User: My target is a CdiI immunity protein domain-containing protein from Catenuloplanes, possibly just one domain of it. What site does my 63-residue minibinder cover?

Target: MDREEMRAHFTERLRTWREEIMTKPDWEAVRDFMGEFVHDWGGEDEFRAELHRAMRPDPWRMGYLLRSFEAFMADPPRDGTLAWLVEGYGNWGVDYGTDEKYIEILGYLLRILREEYAAVEAERQACG

Starting binder: MTNKELYKILSFLFEKVDKAKKKSDASPDQSDEEHIKRFRILVKSEAAKIIAYLKLLGVDLSN

The two are predicted to dock like this:
Amino acid sequence: MDREEMRAHFTERLRTWREEIMTKPDWEAVRDFMGEFVHDWGGEDEFRAELHRAMRPDPWRMGYLLRSFEAFMADPPRDGTLAWLVEGYGNWGVDYGTDEKYIEILGYLLRILREEYAAVEAERQACG
Amino acid sequence: MTNKELYKILSFLFEKVDKAKKKSDASPDQSDEEHIKRFRILVKSEAAKIIAYLKLLGVDLSN
């Protein structure tokens, strides 16, 4: 396979991979975020550093995560999903947990995600 | 790096992502710490490598 054929092939694989991301339910995107970035929580500074490190090479994927997280928080479920996301996938213990507390925790995480995404976007525009 | 080597690496990385997604979709236990660990390692490691090798190949990553 020559280089142009390889480029076309993997352009299609990238498109398919991005389509999978765009078609996943918003709760699933938040679930994966909690497992990837929150499960081993080492404090806000470390969380910001990890987000920044993940966003720099792949701003498209992380930008889409932000969009999905915003959409999820616009109408959060009240069926036990929030507890599952925060305490299960995020490993974040909550005494006397309520949906309101889980929304507060998720809102805190979303604010930081939003801030770090904006910072990475500002870096890209300044470089280029 | 030869085109043959680059093809093998990218194909292998995409296969790993596909396989991990199938395992994640088939394992519904949200409290399974091993499932979360496997997914976390995969996303941090393999996604970044895929993007790096796509850039090396010259694939357009915009939009």

Model: The site is mostly helical, with the target's Met6, Phe10, Leu14 and Trp17 forming a nonpolar patch among charged residues. The binder meets it with two helices and a trailing loop. All structures and outcomes here are predicted by a model rather than measured, so real binding may differ. Each round is compared with the template, the best design so far.

User: What does V43Y do, in the binder's helix 2?

Model: It is predicted to improve binding. Val43 rests against the target's Glu36, whereas the tyrosine just reaches the target's Trp17 and Ile21. Binder Val17 also gains contact with Trp17. The larger ring may help enclose that tryptophan, though its own contacts are light. Tyr43 enters the template.

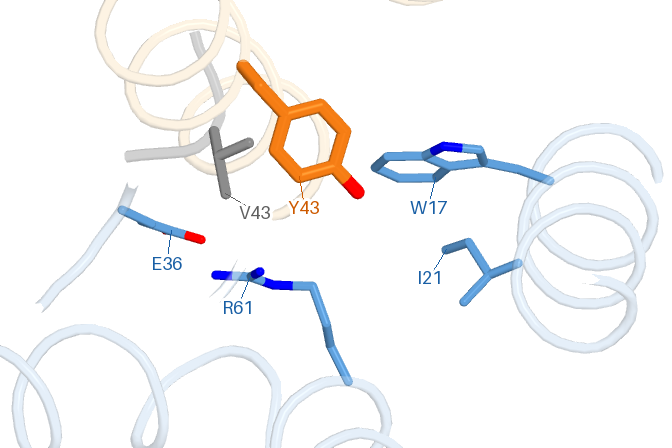
V43Y, with the old side chain in gray, the new one in orange, and target Trp17, Ile21, Glu36 and Arg61 in blue. Each close-up shows one of several predicted models, with close polar atoms joined by dashes; only those that persist from model to model count as bonds in the text.

User: What about F14M with D18E, in helix 1?

Model: The modelled interaction gets weaker. Methionine keeps the phenylalanine's contacts with target Phe10 and Arg13 but loses Trp17, as do binder Ala47 and Ile50. Glu18 preserves the salt bridge to target Arg13. Poorer nonpolar packing may be responsible, but neither replacement is isolated. The template stays.

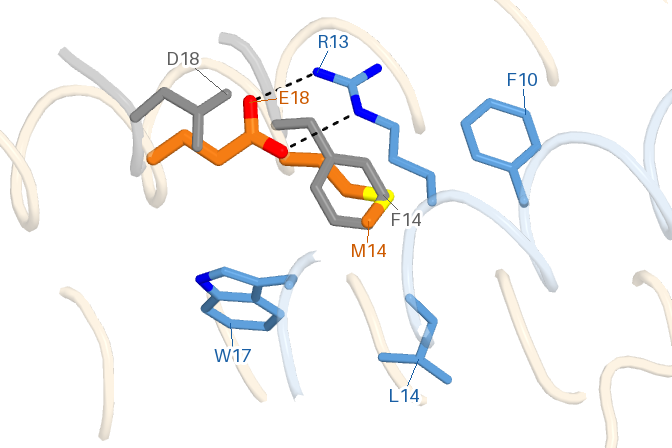
F14M and D18E beside target Phe10, Arg13, Leu14 and Trp17.

User: And N3R in helix 1 with L57K in helix 2?

Model: This pair is expected to reduce affinity sharply and is dropped. In the template, Asn3 hydrogen-bonds to target Arg3, and Leu57 nestles among target Arg3, Met6, Arg7 and Phe10. The variant cannot be placed reliably. Plausibly, two new positive charges suit neither the arginines nor the nonpolar surface between them.

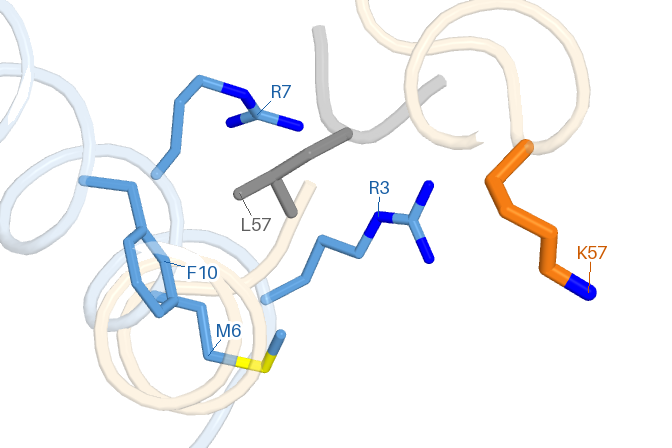
L57K laid onto the template's pose, with target Arg3, Met6, Arg7 and Phe10.

User: How do N3W and F14Y fare together?

Model: They are predicted to be strongly deleterious, so the template holds. Binder Asn3 normally meets target Arg3 and Met6, while Phe14 lies against target Phe10, Arg13 and Trp17. No dependable bound arrangement emerges for the variant. Extra bulk or a buried hydroxyl could interfere, but that is conjecture.

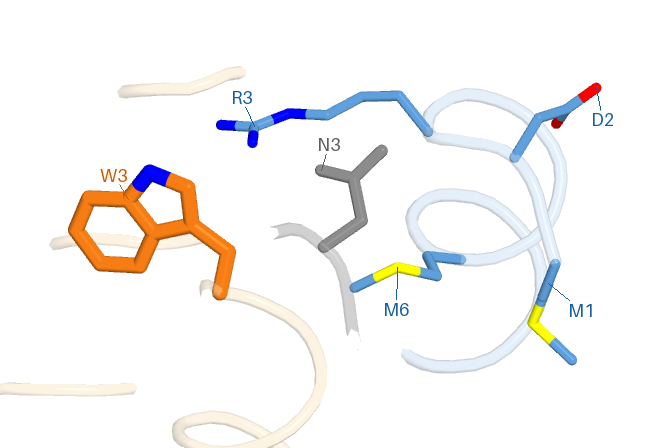
N3W superimposed on the template's pose, near target Met1, Asp2, Arg3 and Met6.

User: What happens with K55Y in helix 2 and L61Y in the loop?

Model: The modelled interaction gets much weaker. Position 55 loses its faint contact with target Pro57. Tyr61 keeps the backbone hydrogen bond to target Arg18, adds packing against target Leu14 and Asp58, and hydrogen-bonds to the latter. These apparent gains leave the result unexplained, and neither replacement is kept.

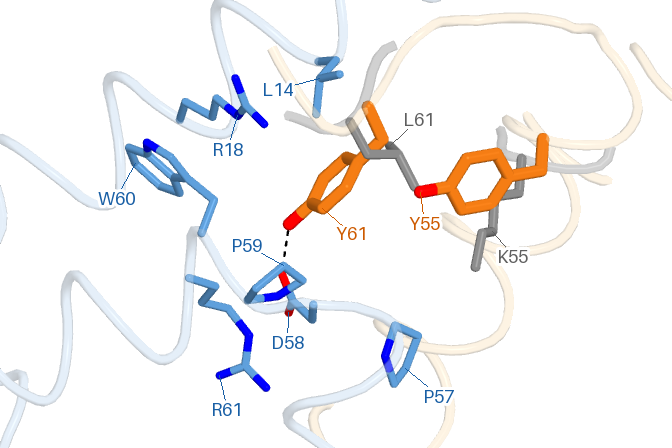
L61Y and K55Y with target Leu14, Arg18, Pro57 and Asp58.

User: And I51Y alone, in helix 2?

Model: It is predicted to impair binding severely. Ile51 sits against target Pro57 and Asp58. Tyrosine trades the proline for target Trp17 and hydrogen-bonds to Asp58. The compact isoleucine may simply fit this target loop better, since a new hydrogen bond need not repay the cost of displacing water. Ile51 stays.

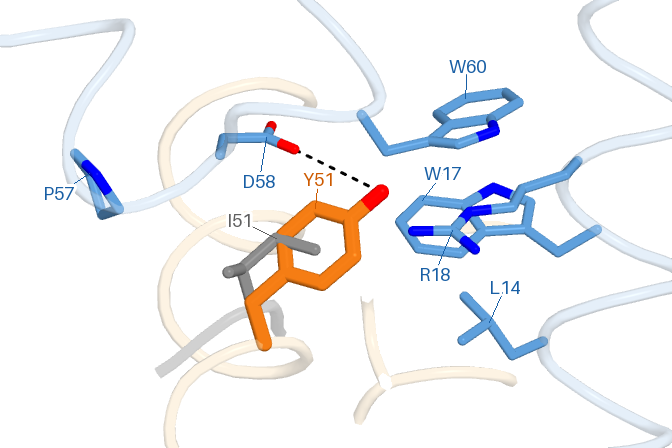
I51Y among target Trp17, Pro57, Asp58 and Trp60.

User: What about P28I in helix 1 with L61T?

Model: The pair is expected to enhance affinity. Pro28 has no lasting target contact, while isoleucine grazes target Arg31. Thr61 retains the backbone bond to target Arg18. Binder Asp32, His35 and Ile36 gain contacts with target Tyr89, Arg31 and Gly35, respectively, suggesting that the start of helix 2 settles closer. Both replacements join the template, with the credit unresolved.

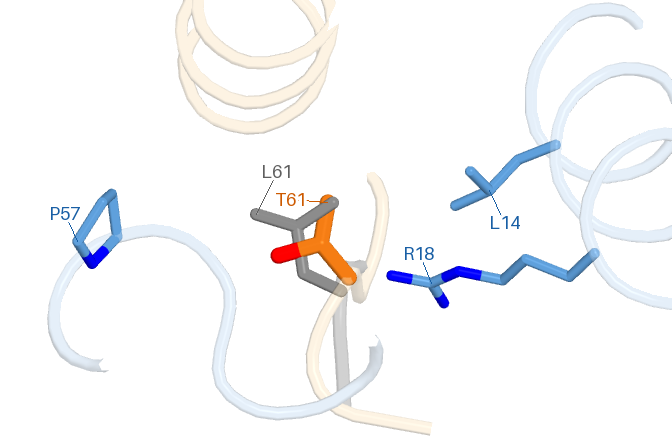
L61T beside target Leu14, Arg18 and Pro57.

User: What does L54N do, in helix 2?

Model: It is predicted to be highly deleterious. Leu54 presses against target Phe10 and Leu14, whereas asparagine only brushes Phe10. A polar amide probably covers this greasy surface poorly, despite being close to leucine in size. The template keeps Leu54.

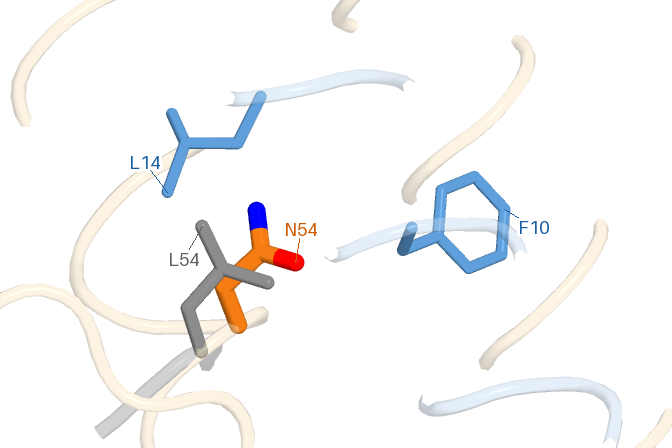
L54N with target Phe10 and Leu14.

User: How about F14W with I36F, one in each helix?

Model: Together they are expected to reduce affinity greatly. The template's Phe14 contacts target Phe10 and Arg13, and its Ile36 fits against target Gly35, His39 and Tyr89. The variant's position on the target is uncertain. Either larger side chain might crowd its site, and neither is carried forward.

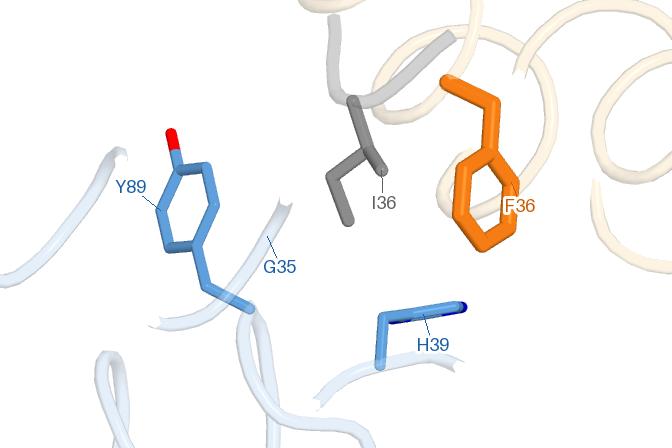
I36F with target Gly35, His39 and Tyr89.

User: And V17L in helix 1 with T61L?

Model: The modelled interaction gets stronger, and both enter the template. Leu17 contacts target Trp17, as valine does, and the restored Leu61 keeps the backbone bond to target Arg18. Binder Ile51 and Lys55 gain packing against target Pro57, and binder Lys21 against target Glu20. The longer Leu17 may cover the tryptophan better, though its contribution is not isolated.

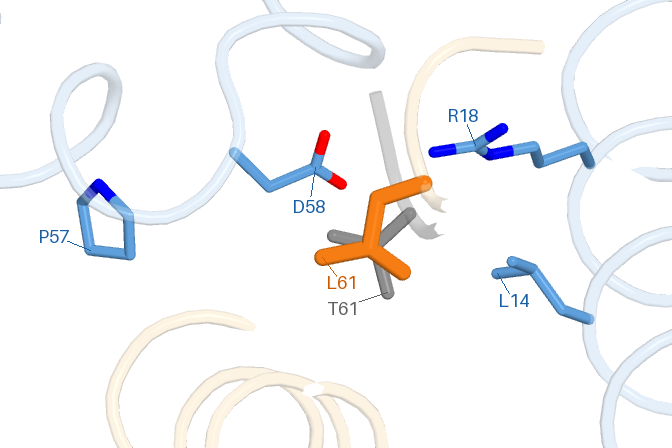
T61L near target Leu14, Arg18, Pro57 and Asp58.

User: What about L56Y and G58N, where helix 2 meets the loop?

Model: These are predicted to impair binding greatly and are discarded. Position 56 loses its backbone hydrogen bond to target Arg3, leaving a glancing contact, while position 58 still skims target Arg7. Glycine allows turns that most residues find difficult, so the helix end may be disturbed, but either replacement could be responsible.

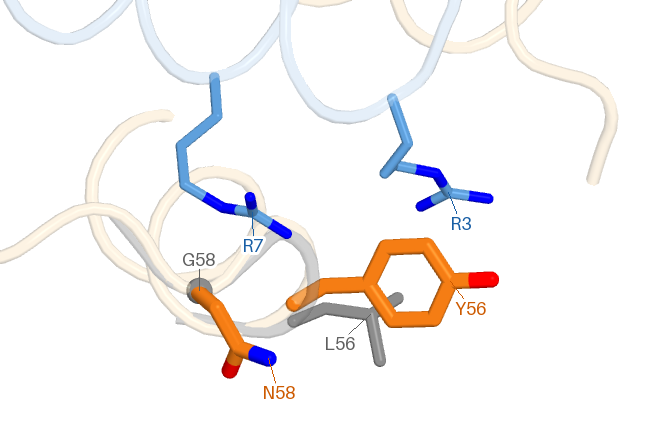
L56Y and G58N beside target Arg3 and Arg7.

User: What does F39N do, in helix 2?

Model: It is predicted to be neutral. Phe39 lies against target Asp32 and Glu36, while asparagine makes no persistent contact. An aromatic ring may gain little from that acidic surface, or binder Phe14 regaining target Trp17 may compensate. The template retains Phe39.

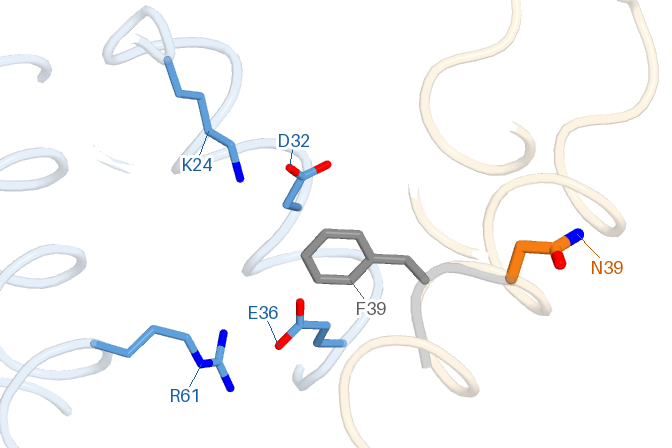
F39N with target Lys24, Asp32, Glu36 and Arg61.

User: And F39N combined with Y43V?

Model: This round is expected to reduce affinity markedly. Asn39 again has no stable partner. The template's Tyr43 rests on target Trp17 and Arg61, but valine scarcely reaches Trp17. Since F39N alone changes little, the loss points to Y43V, at least alongside Asn39, and suggests that the tyrosine's reach matters. The template is unchanged.

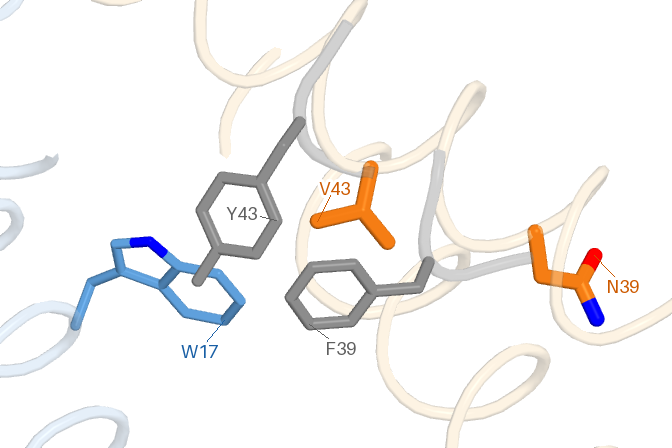
Y43V and F39N near target Trp17, with the old binder laid onto the new pose.

User: What about F14G by itself?

Model: It is predicted to be severely deleterious. Glycine removes the ring that meets target Phe10 and Arg13, and no trustworthy complex emerges. Lost packing and a more flexible helix are both plausible causes. Phe14 stays.

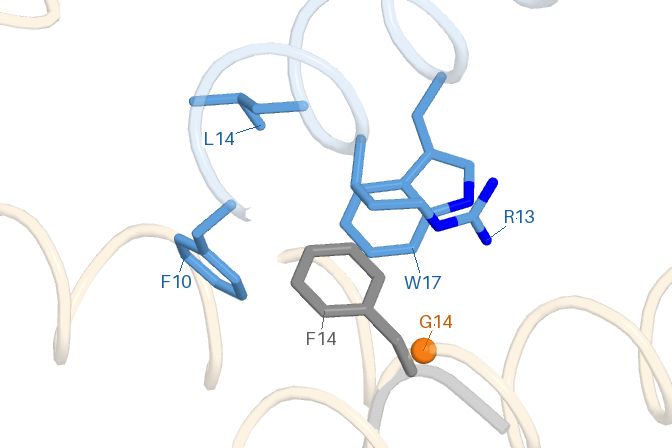
F14G with target Phe10, Arg13, Leu14 and Trp17.

User: How do Y7F in helix 1 and R40K in helix 2 fare?

Model: They are predicted to be beneficial. Phe7 keeps the tyrosine's contacts with target Met1, Met6 and Phe10 and adds His9. Lys40 preserves the salt bridge to target Asp40, exchanging arginine's hydrogen bonds to the target backbone at Gly35 and Glu36 for packing against Glu36. Shedding the hydroxyl may suit position 7's largely nonpolar surroundings, though the two effects cannot be separated. Both are adopted.

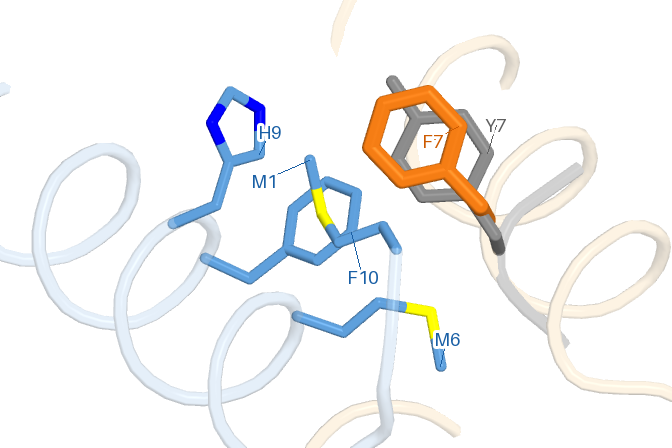
Y7F among target Met1, Met6, His9 and Phe10.

User: And E15D in helix 1 with L56E?

Model: The modelled interaction becomes far weaker. Position 15 loses a slight contact with target Arg13, while position 56 goes from grazing target Arg3 to bonding with it through the backbone. Binder Lys21 and Asp32 lose target Trp17 and Tyr89, respectively. The local contacts explain little, although aspartate may destabilize the helix. Neither replacement is kept.

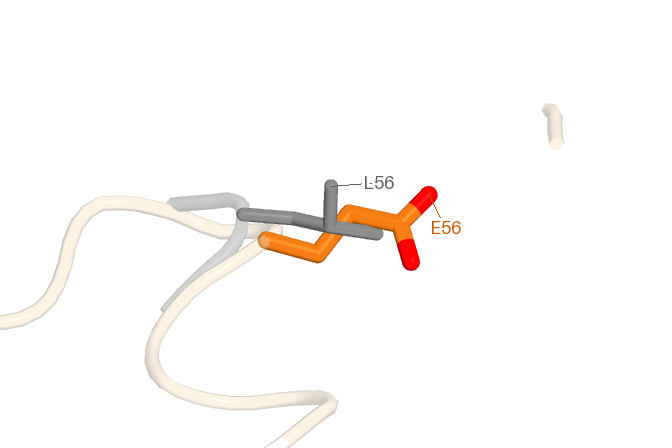
L56E, with no target residue close enough to be drawn.

User: Which design is best overall?

Model: It is the template carrying Y7F, V17L, P28I, R40K and V43Y, with position 61 back to leucine. It is predicted to bind far better than the start, and its interface is modelled with confidence.

Final binder: MTNKELFKILSFLFEKLDKAKKKSDASIDQSDEEHIKRFKILYKSEAAKIIAYLKLLGVDLSN

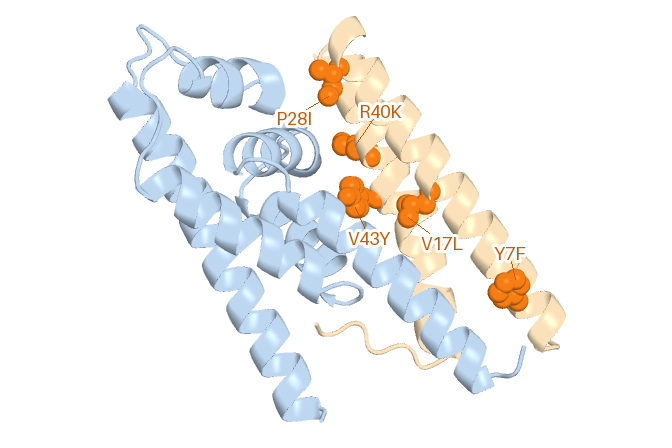
The whole final complex, with the target in pale blue, the binder in pale orange, and side chains that differ from the start as orange spheres.

User: So what does this target want from a binder?

Model: The predictions favor nonpolar side chains over the target's Met6, Phe10 and Leu14, supplied by binder Phe7, Leu10, Phe14, Leu54 and Leu57. Single replacements support Phe14 and Leu54 most directly, along with compact Ile51 against target Pro57 and Asp58. Also favored are binder Leu17 on target Trp17 and a tyrosine at binder position 43, reaching target Arg61.

Around that core, binder Ile36 covers target Gly35, His39 and Tyr89, while binder Asp18, Lys40 and Lys44 pair with target Arg13, Asp40 and Glu50, respectively. Binder position 61 holds target Arg18 through a backbone bond and accepts leucine or threonine, and position 39 tolerates asparagine.

The predictions argue against shrinking Phe14 or Tyr43, making position 54 polar, or putting tyrosine at 51. Larger rings at 14 or 36, charge at 57, tyrosines at 55 and 61, and replacing Asn3 or Leu56 also look risky, though that evidence comes only from pairs. Close nonpolar fit appears to count for more than extra hydrogen bonds.